# Substitutions in a minibinder against chorismate lyase

The target is chorismate lyase from Nitrospirota.

Target sequence: MENEWLTKEAFWEDCRRNPIDPLLRLLLTSDGTLIRHLESLFLASVKVTIQDQREILIDEEHASRIGIPAGEKGIQRKVWLSAGGGRKVFAVSIFPLSGLKPDFHQEVLLGQKPIGRIIEAQQLPTRRDRLEITRLALPQVAEALGLQPRELFWARRYRLNISDQVSGVIFEAFSPSLFSSSSFSP

Starting binder sequence: NKPIEIDLNNPQSFADFIKQFGDKGSEEGLIFAAIFTIQLAEAMTVEQLKKQKKALEENYDKFGDNGKKFADAAIAILQKFIDKKEKQ

Here is the predicted structure of the unmutated complex.
């Protein structure tokens, strides 16, 4: 990775020296889902537009973050989250296709329920960890937003764990328009 | 083709996604759709989840044989999140 990624603690220390918009700091470090945050900020539903989804071979950096060998097959999905009449977040997710645990396969993919057991239905708990924050140039994202190629985007990445049976890497880059005073002024 | 856009307050948009993606789907596609459904369901309220599930059920006969597998997975996932969020 060419850009420096800061842990949440290191990012907070950097913010003490170089203050940023408190809303930006909250969104970058939030443990919640961005869709719900965007709905609250814009008082409107969020639209999710799938830009691209395809099979990939998971590279070393992403594989290390989710704890699998490099080169495993995965699925990459690129989406835009739109609210308030515009694109606000560009998100990329990467999940492995191999190594899924048998319980995930049967309960989630096949919809099968245990027969003859008096057991509380398994919940699908989600958990986020390994949150890191950076600022980086994303020329293709800038072009999609009508911005200059050198525009720097605030971004975060984290691991999304689903019921301890599958983990993926999530990357989210924030449109600068999300933090303009006109976007959030009451 | 029309871009796939899912509006969480328009249950038909998700049903359309499940049909469009599922009728052409593969086993890899099913895994992908299930994970995507989990990510979307996490962001939904109980009311949205119930409306999404109802829309899938009402559209069920319109899905092809393969699309019904995708709908079954999505309905099961939506129900798990309904149960989870109603427990608070």
């Amino acid at each position: 990775m060419e850009n420096e990624w800061l842990t949440k603690e290191a990012f907070w220390e950097d913010c003490r020296r170089n203050p940023i918009d408190p809303l930006l700091r909250l969104l970058l470090t939030s443990d919640g889902t961005l869709i719900r945050h965007l709905e609250s900020l814009f008082l409107a539903s969020v639209k999710v537009t799938i830009q691209d989804q395809r099979e990939i071979l998971i590279d070393e950096e992403h594989a290390s973050r989710i704890g699998i060998p490099a080169g495993e097959k995965g699925i990459q999905r690129k989406v835009w989250l739109s609210a308030g009449g515009g694109r606000k977040v560009f998100a990329v997710s990467i999940f492995p296709l191999s190594g899924l645990k048998p319980d995930f396969h049967q309960e989630v993919l096949l919809g099968q329920k245990p027969i003859g057991r008096i057991i509380e239905a398994q919940q699908l708990p989600t958990r986020r960890d390994r949150l890191e924050i950076t600022r980086l140039a994303l020329p293709q994202v800038a072009e999609a937003l009508g911005l200059q190629p050198r525009e720097l985007f605030w971004a975060r990445r984290y691991r999304l764990n689903i019921s301890d049976q599958v983990s993926g890497v999530i990357f989210e880059a924030f449109s600068p328009s999300l933090f303009s005073s006109s976007s959030f002024s009451p | 083709n029309k871009p796939i856009e899912i509006d969480l307050n328009n249950p038909q948009s998700f049903a359309d996604f499940i049909k469009q993606f599922g009728d052409k789907g593969s086993e890899e596609g099913l895994i992908f759709a299930a994970i995507f459904t989990i990510q979307l369901a996490e962001a939904m309220t109980v009311e949205q989840l119930k409306k999404q599930k109802k829309a899938l059920e009402e559209n069920y006969d319109k899905f092809g044989d393969n699309g019904k597998k995708f709908a079954d997975a999505a309905i099961a996932i939506l129900q798990k999140f309904i149960d989870k969020k109603e427990k608070q």

All structures and effects on binding described here are computed, not measured.

## Design 1: E28Y, I38A and K84L

This variant is predicted to lose much of the starting design's affinity. Binder Y28 removes a negative charge near target E55 and keeps the contact with target L97, while binder L84 settles against target L124 and P125. However, shrinking binder I38 to alanine gives up target L124 and retains only I162. That thinner hydrophobic contact may be costly, but the three substitutions cannot be judged separately.

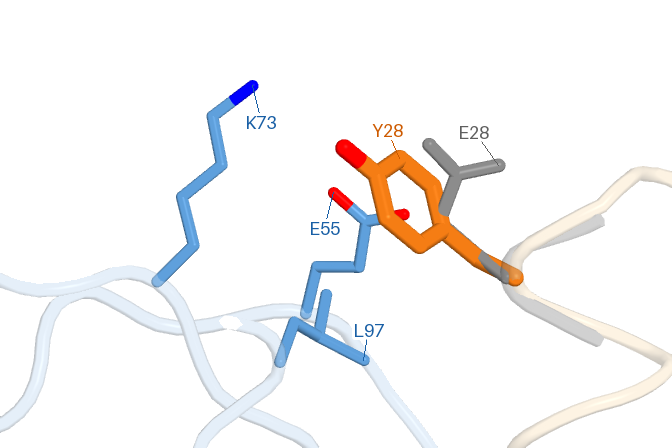
E28Y, with the old side chain in gray, the new one in orange, and target E55, K73 and L97 in blue. Here and below, any dashes link polar atoms that lie close in one sampled model; the text goes by what most predictions agree on, which may be fewer bonds.

## Design 2: K87A

The K87A variant is modelled as about as good a binder as the running best, which remains the starting design. Binder K87 forms a salt bridge with target E120, and alanine finds no lasting partner. Elsewhere, binder K84 gains a hydrogen bond to the backbone of target L124, while binder I38 loses touch with that leucine. Either this salt bridge near the chain's end is worth little, or the shifts offset its loss.

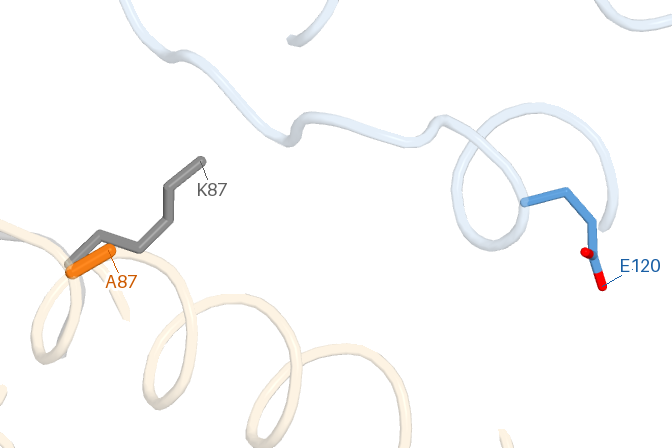
K87A beside target E120.

## Design 3: E5L

Predicted binding after E5L is reduced. Both side chains lie against target K47 from the binder's strand, but leucine cannot complement its charge. Binder F36 also loses contact with target V48, while helix 4 picks up target I115, I119 and E120. A poorer fit along the target's strand may outweigh those gains.

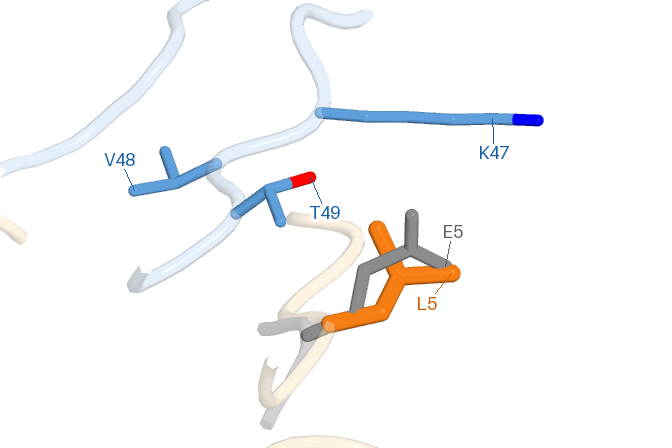
E5L with target K47, V48 and T49.

## Design 4: F32T

In the modelled complex, the F32T variant binds more favorably than the running best. In binder helix 2, F32 rests on target I75. Threonine keeps that contact and adds target Q53, and its backbone forms a hydrogen bond to target R77. The smaller side chain plausibly lets the helix sit better against this partly polar stretch of sheet. F32T is carried forward in the new running best.

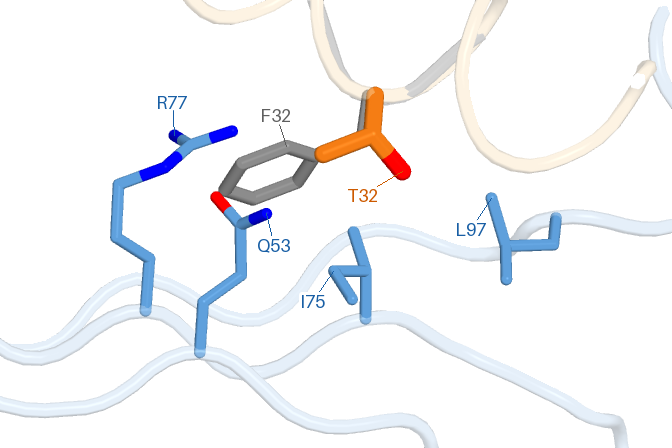
F32T among target Q53, I75, R77 and L97.

## Design 5: I77P

The I77P mutant shows greatly diminished computed binding. In the running best, binder I77 only grazes target L124, and proline makes similarly faint contact with target V108 and L124, so the contacts explain little. A likelier cause is damage to binder helix 4, since proline lacks the backbone NH needed for helical hydrogen bonding.

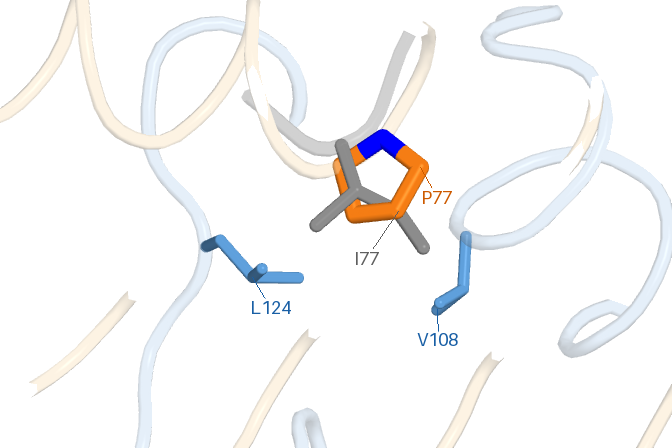
I77P near target V108 and L124.

## Design 6: Q39M

The Q39M variant is expected to lose affinity relative to the running best. Binder Q39, in helix 2, hydrogen-bonds to target R77 and leans on target L160. Methionine keeps L160 and reaches target F95 but gives up the hydrogen bond, and binder E42 slips off target T33. Extra hydrophobic contact apparently does not repay the loss of a polar partner for the arginine.

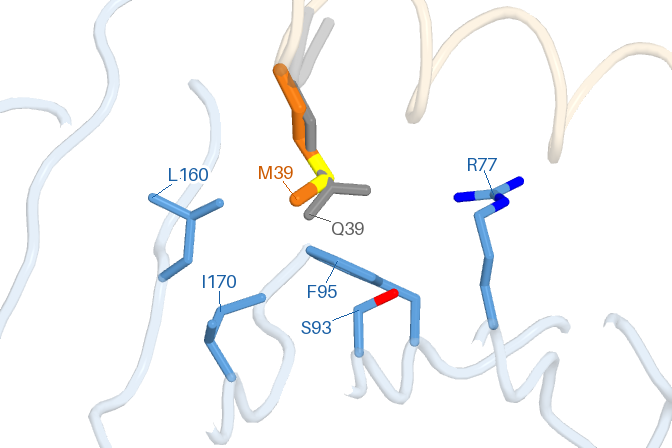
Q39M with target R77, F95 and L160.

## Design 7: Q39E

The Q39E variant is predicted to be a worse binder than the running best. The new glutamate still touches target L160, and the hydrogen bond to target R77 becomes a salt bridge, so the contacts alone do not explain the result. Stripping water from a charged group beside hydrophobic residues may cost more than the ion pair returns. Together with Q39M, this suggests a preference for a polar but neutral side chain.

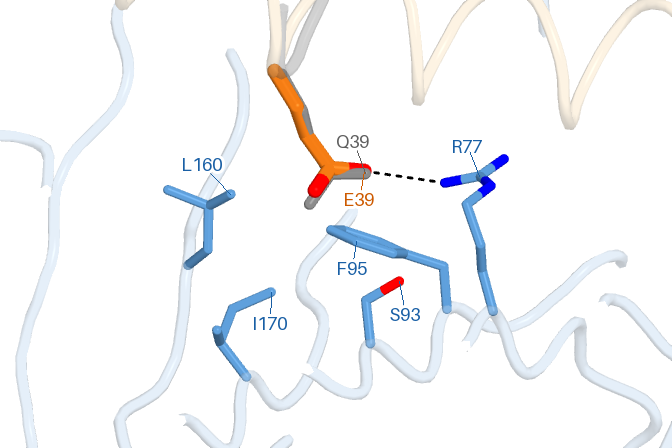
Q39E with target R77, F95 and L160.

## Design 8: P3S, E5K and I6Y

Computed binding after these substitutions is sharply reduced. In the running best, binder P3 brushes target T49 and I50, binder E5 lies against target K47, and binder I6 pairs its backbone with target V48. The variant cannot be placed reliably, so its contacts are unknown. Lysine may repel K47, or tyrosine may crowd the paired strands.

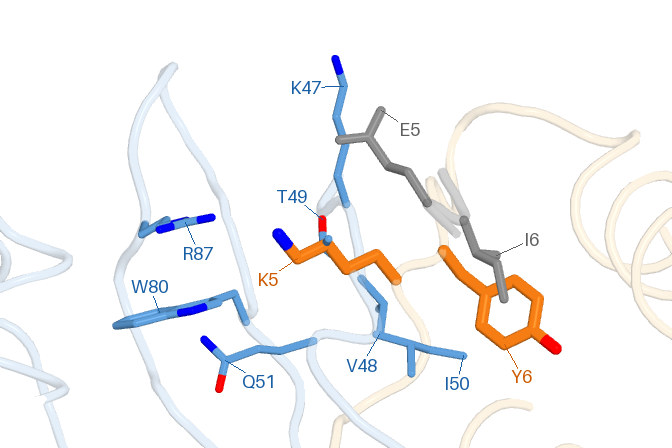
I6Y and E5K, laid onto the earlier design's pose, near target K47, V48, T49 and I50.

## Design 9: E28D, I35T and E42L

In the predicted complex, this variant binds far less favorably than the running best. All three positions lie in binder helix 2. The shorter D28 loses the salt bridge that E28 makes with target K73, yet stays near the like charge of target E55. Binder T35 still meets target F95, with less hydrophobic surface than isoleucine.

Binder L42 gives up a salt bridge with target R128 and a hydrogen bond to target T126, although it touches target L160 and its backbone bonds to target T33. Any of the three changes could contribute.

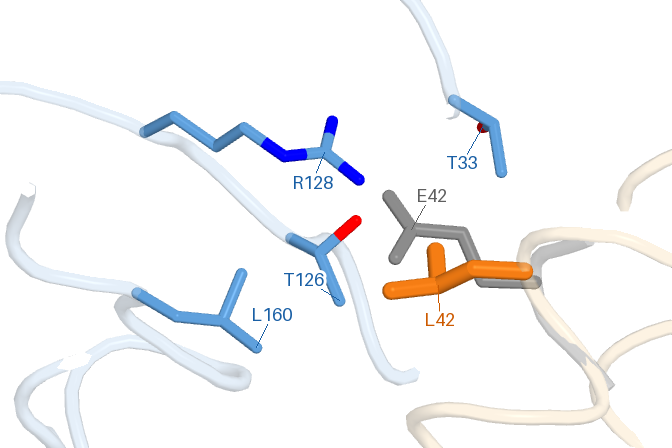
E42L among target T33, T126, R128 and L160.

## Design 10: E42R

For the E42R mutant, predicted binding is greatly diminished. Arginine still touches and hydrogen-bonds to target T126, but it loses target T33 and puts a positive charge beside target R128, the glutamate's former salt bridge partner. This single substitution points to charge complementarity as an important need at binder position 42.

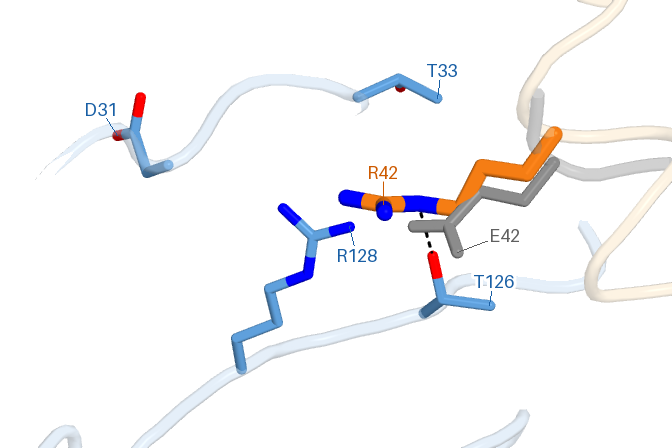
E42R with target D31, T33, T126 and R128.

## Design 11: F17Y, I31L and L40P

This variant is predicted to lose a great deal of affinity. In the running best, binder F17 contacts target I50, binder I31 nestles among target L97, L100 and L109, and binder L40 hardly reaches target V48. No trustworthy arrangement emerges for the variant. A proline within helix 2, the main binding helix, is the natural suspect, though its effect is not isolated.

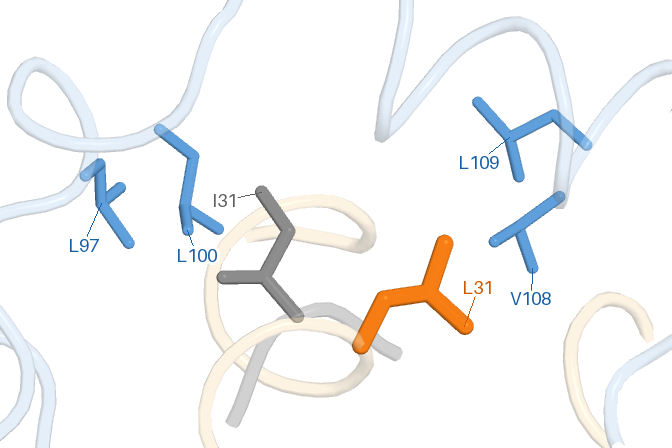
I31L near target L97, L100, V108 and L109.

## Design 12: F36M, E42K and F81L

This variant is modelled as a much worse binder than the running best, and its position on the target is uncertain. It removes two aromatic rings: binder F36, which covers target V48, I50 and R77, and binder F81, which rests on target L124. It also reverses the charge facing target R128. That resembles E42R, so the result says little about either phenylalanine alone.

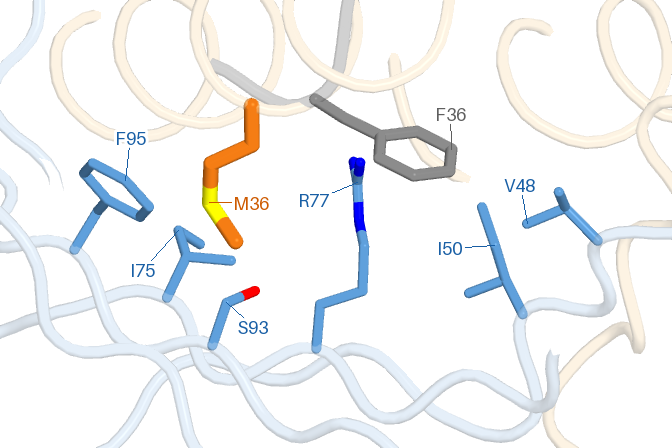
F36M with target V48, I50 and R77.

## Design 13: A34V, E42L and Q48E

Expected binding after these substitutions is strongly reduced. Binder V34 gains contact with target I115, and the backbone of binder A43 bonds to target R36. Against that, binder L42 only rests on target T126, with neither of the glutamate's polar interactions. In helix 3, Q48E turns a hydrogen bond to target E39 into a meeting of like charges. The two electrostatic penalties plausibly dominate.

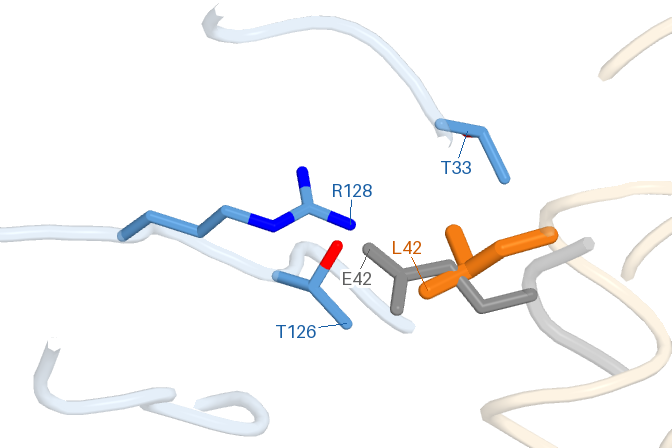
E42L beside target T33, T126 and R128.

## Design 14: I31N

In the computed complex, the I31N variant binds less favorably than the running best. Binder I31 spans target L97, L100 and L109, whereas asparagine reaches only L100. Binder I35 also picks up that leucine, apparently without making up the difference. A short polar side chain seems to cover too little of this patch.

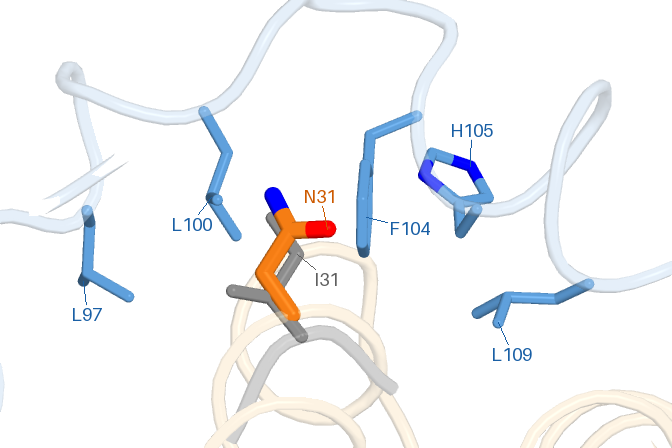
I31N among target L97, L100, F104 and L109.

## Design 15: A73W

The A73W mutant has much weaker predicted binding than the running best. Binder A73, in helix 4, makes no consistent contact with the target. Tryptophan reaches target E107 and V108, and binder A76 gains target I119, but binder F17 parts from target I50. The bulky ring may tilt the binder away from the target's strand, so new local contacts can come at a price elsewhere.

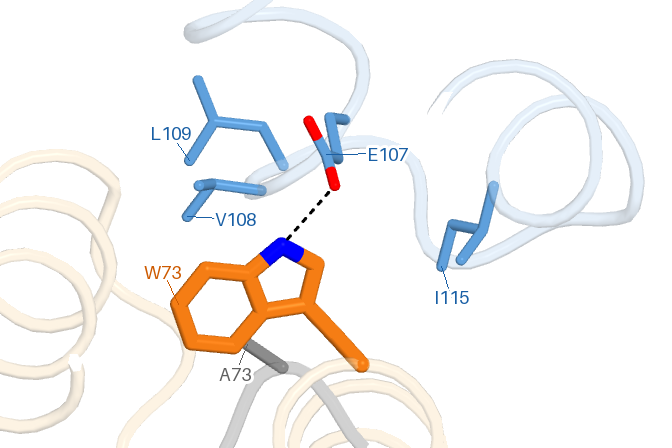
A73W with target E107, V108, L109 and I115.

## Design 16: E5K, E28L and Q48Y

This variant is expected to have far lower affinity than the running best. Its placement is unreliable, so only the old contacts offer clues. E5K puts a positive charge where the binder meets target K47, E28L removes the salt bridge partner of target K73, and Q48Y replaces the amide that bonds to target E39. The cost of each is unknown.

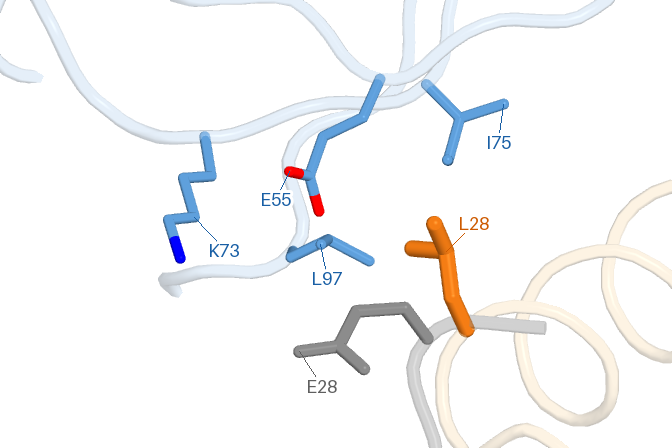
E28L near target E55, K73, I75 and L97.

## Design 17: F21Y, I31K and K84I

This variant is predicted to be a better binder than the running best, and all three substitutions are kept. In helix 1, binder F21 only skims target Q53, while tyrosine hydrogen-bonds to it. In helix 4, binder I84 keeps the lysine's contact with target Q123 and adds L124, which binder K80 lets go.

Binder K31 gives up target L109 but lies along target L97, L100, K101 and P102, and hydrogen-bonds to the backbones of L97 and L100. Unlike asparagine, lysine has a long hydrocarbon stem, which may preserve packing while its amine reaches backbone carbonyls. Nearby, binder E27 gains target P102, and binder A34 and I35 gain target F104. No one substitution can be given the credit.

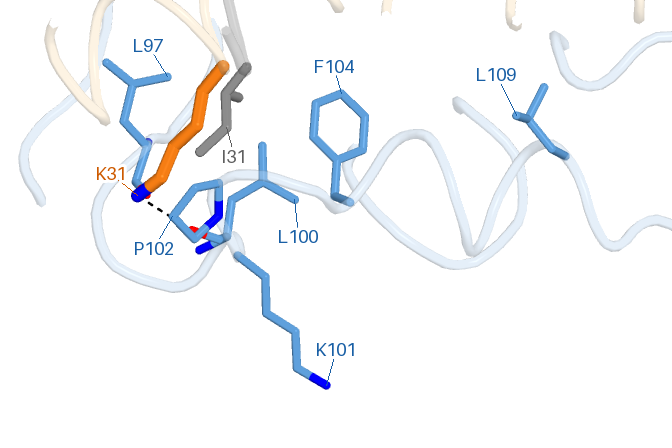
I31K with target L97, L100, K101 and P102.

## The resulting design

The best design overall carries F21Y, I31K, F32T and K84I. It is predicted to bind far better than the start, and its interface is modelled with confidence.

Final binder sequence: NKPIEIDLNNPQSFADFIKQYGDKGSEEGLKTAAIFTIQLAEAMTVEQLKKQKKALEENYDKFGDNGKKFADAAIAILQKFIDIKEKQ

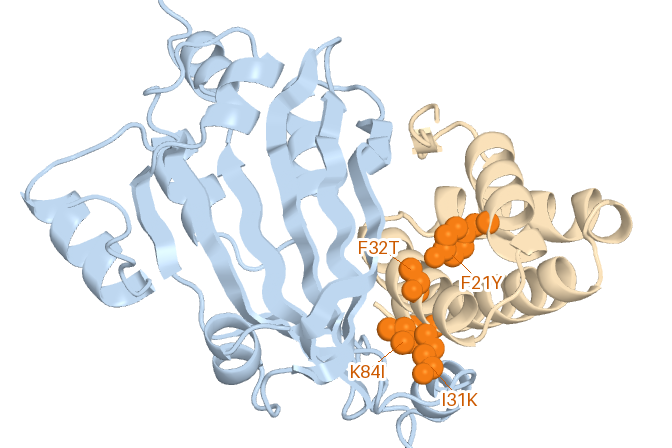
The whole final complex, with the target in pale blue, the binder in pale orange and the side chains that differ from the start as orange spheres.

## What this target wants from a binder

The predictions favor backbone pairing of binder I4, I6 and L8 with target I50, V48 and V46. Beside target K47, glutamate at binder position 5 is preferred to leucine.

Helix 2 carries most of the modelled interface. Single substitutions favor small, polar T32 near target I75 and R77, neutral Q39 as a partner for R77, and acidic E42 against target T126 and R128. Binder position 31 appears to need enough hydrocarbon to cover target L97 and L100, as isoleucine and lysine provide. Binder I35, F36 and I38 supply hydrophobic packing, though none is tested alone.

At the edges, the favored design offers hydrogen bonds from binder Y21 and Q48 to target Q53 and E39, and sets hydrophobic binder F81 and I84 against target L124. Support for these comes only from combined substitutions.

The predictions argue against proline in the contacting helices, a positive charge facing target R128, a bulky ring at binder position 73 and a short polar residue at binder position 31. They also show that an added contact or salt bridge need not help when it displaces an interaction that already suits the site.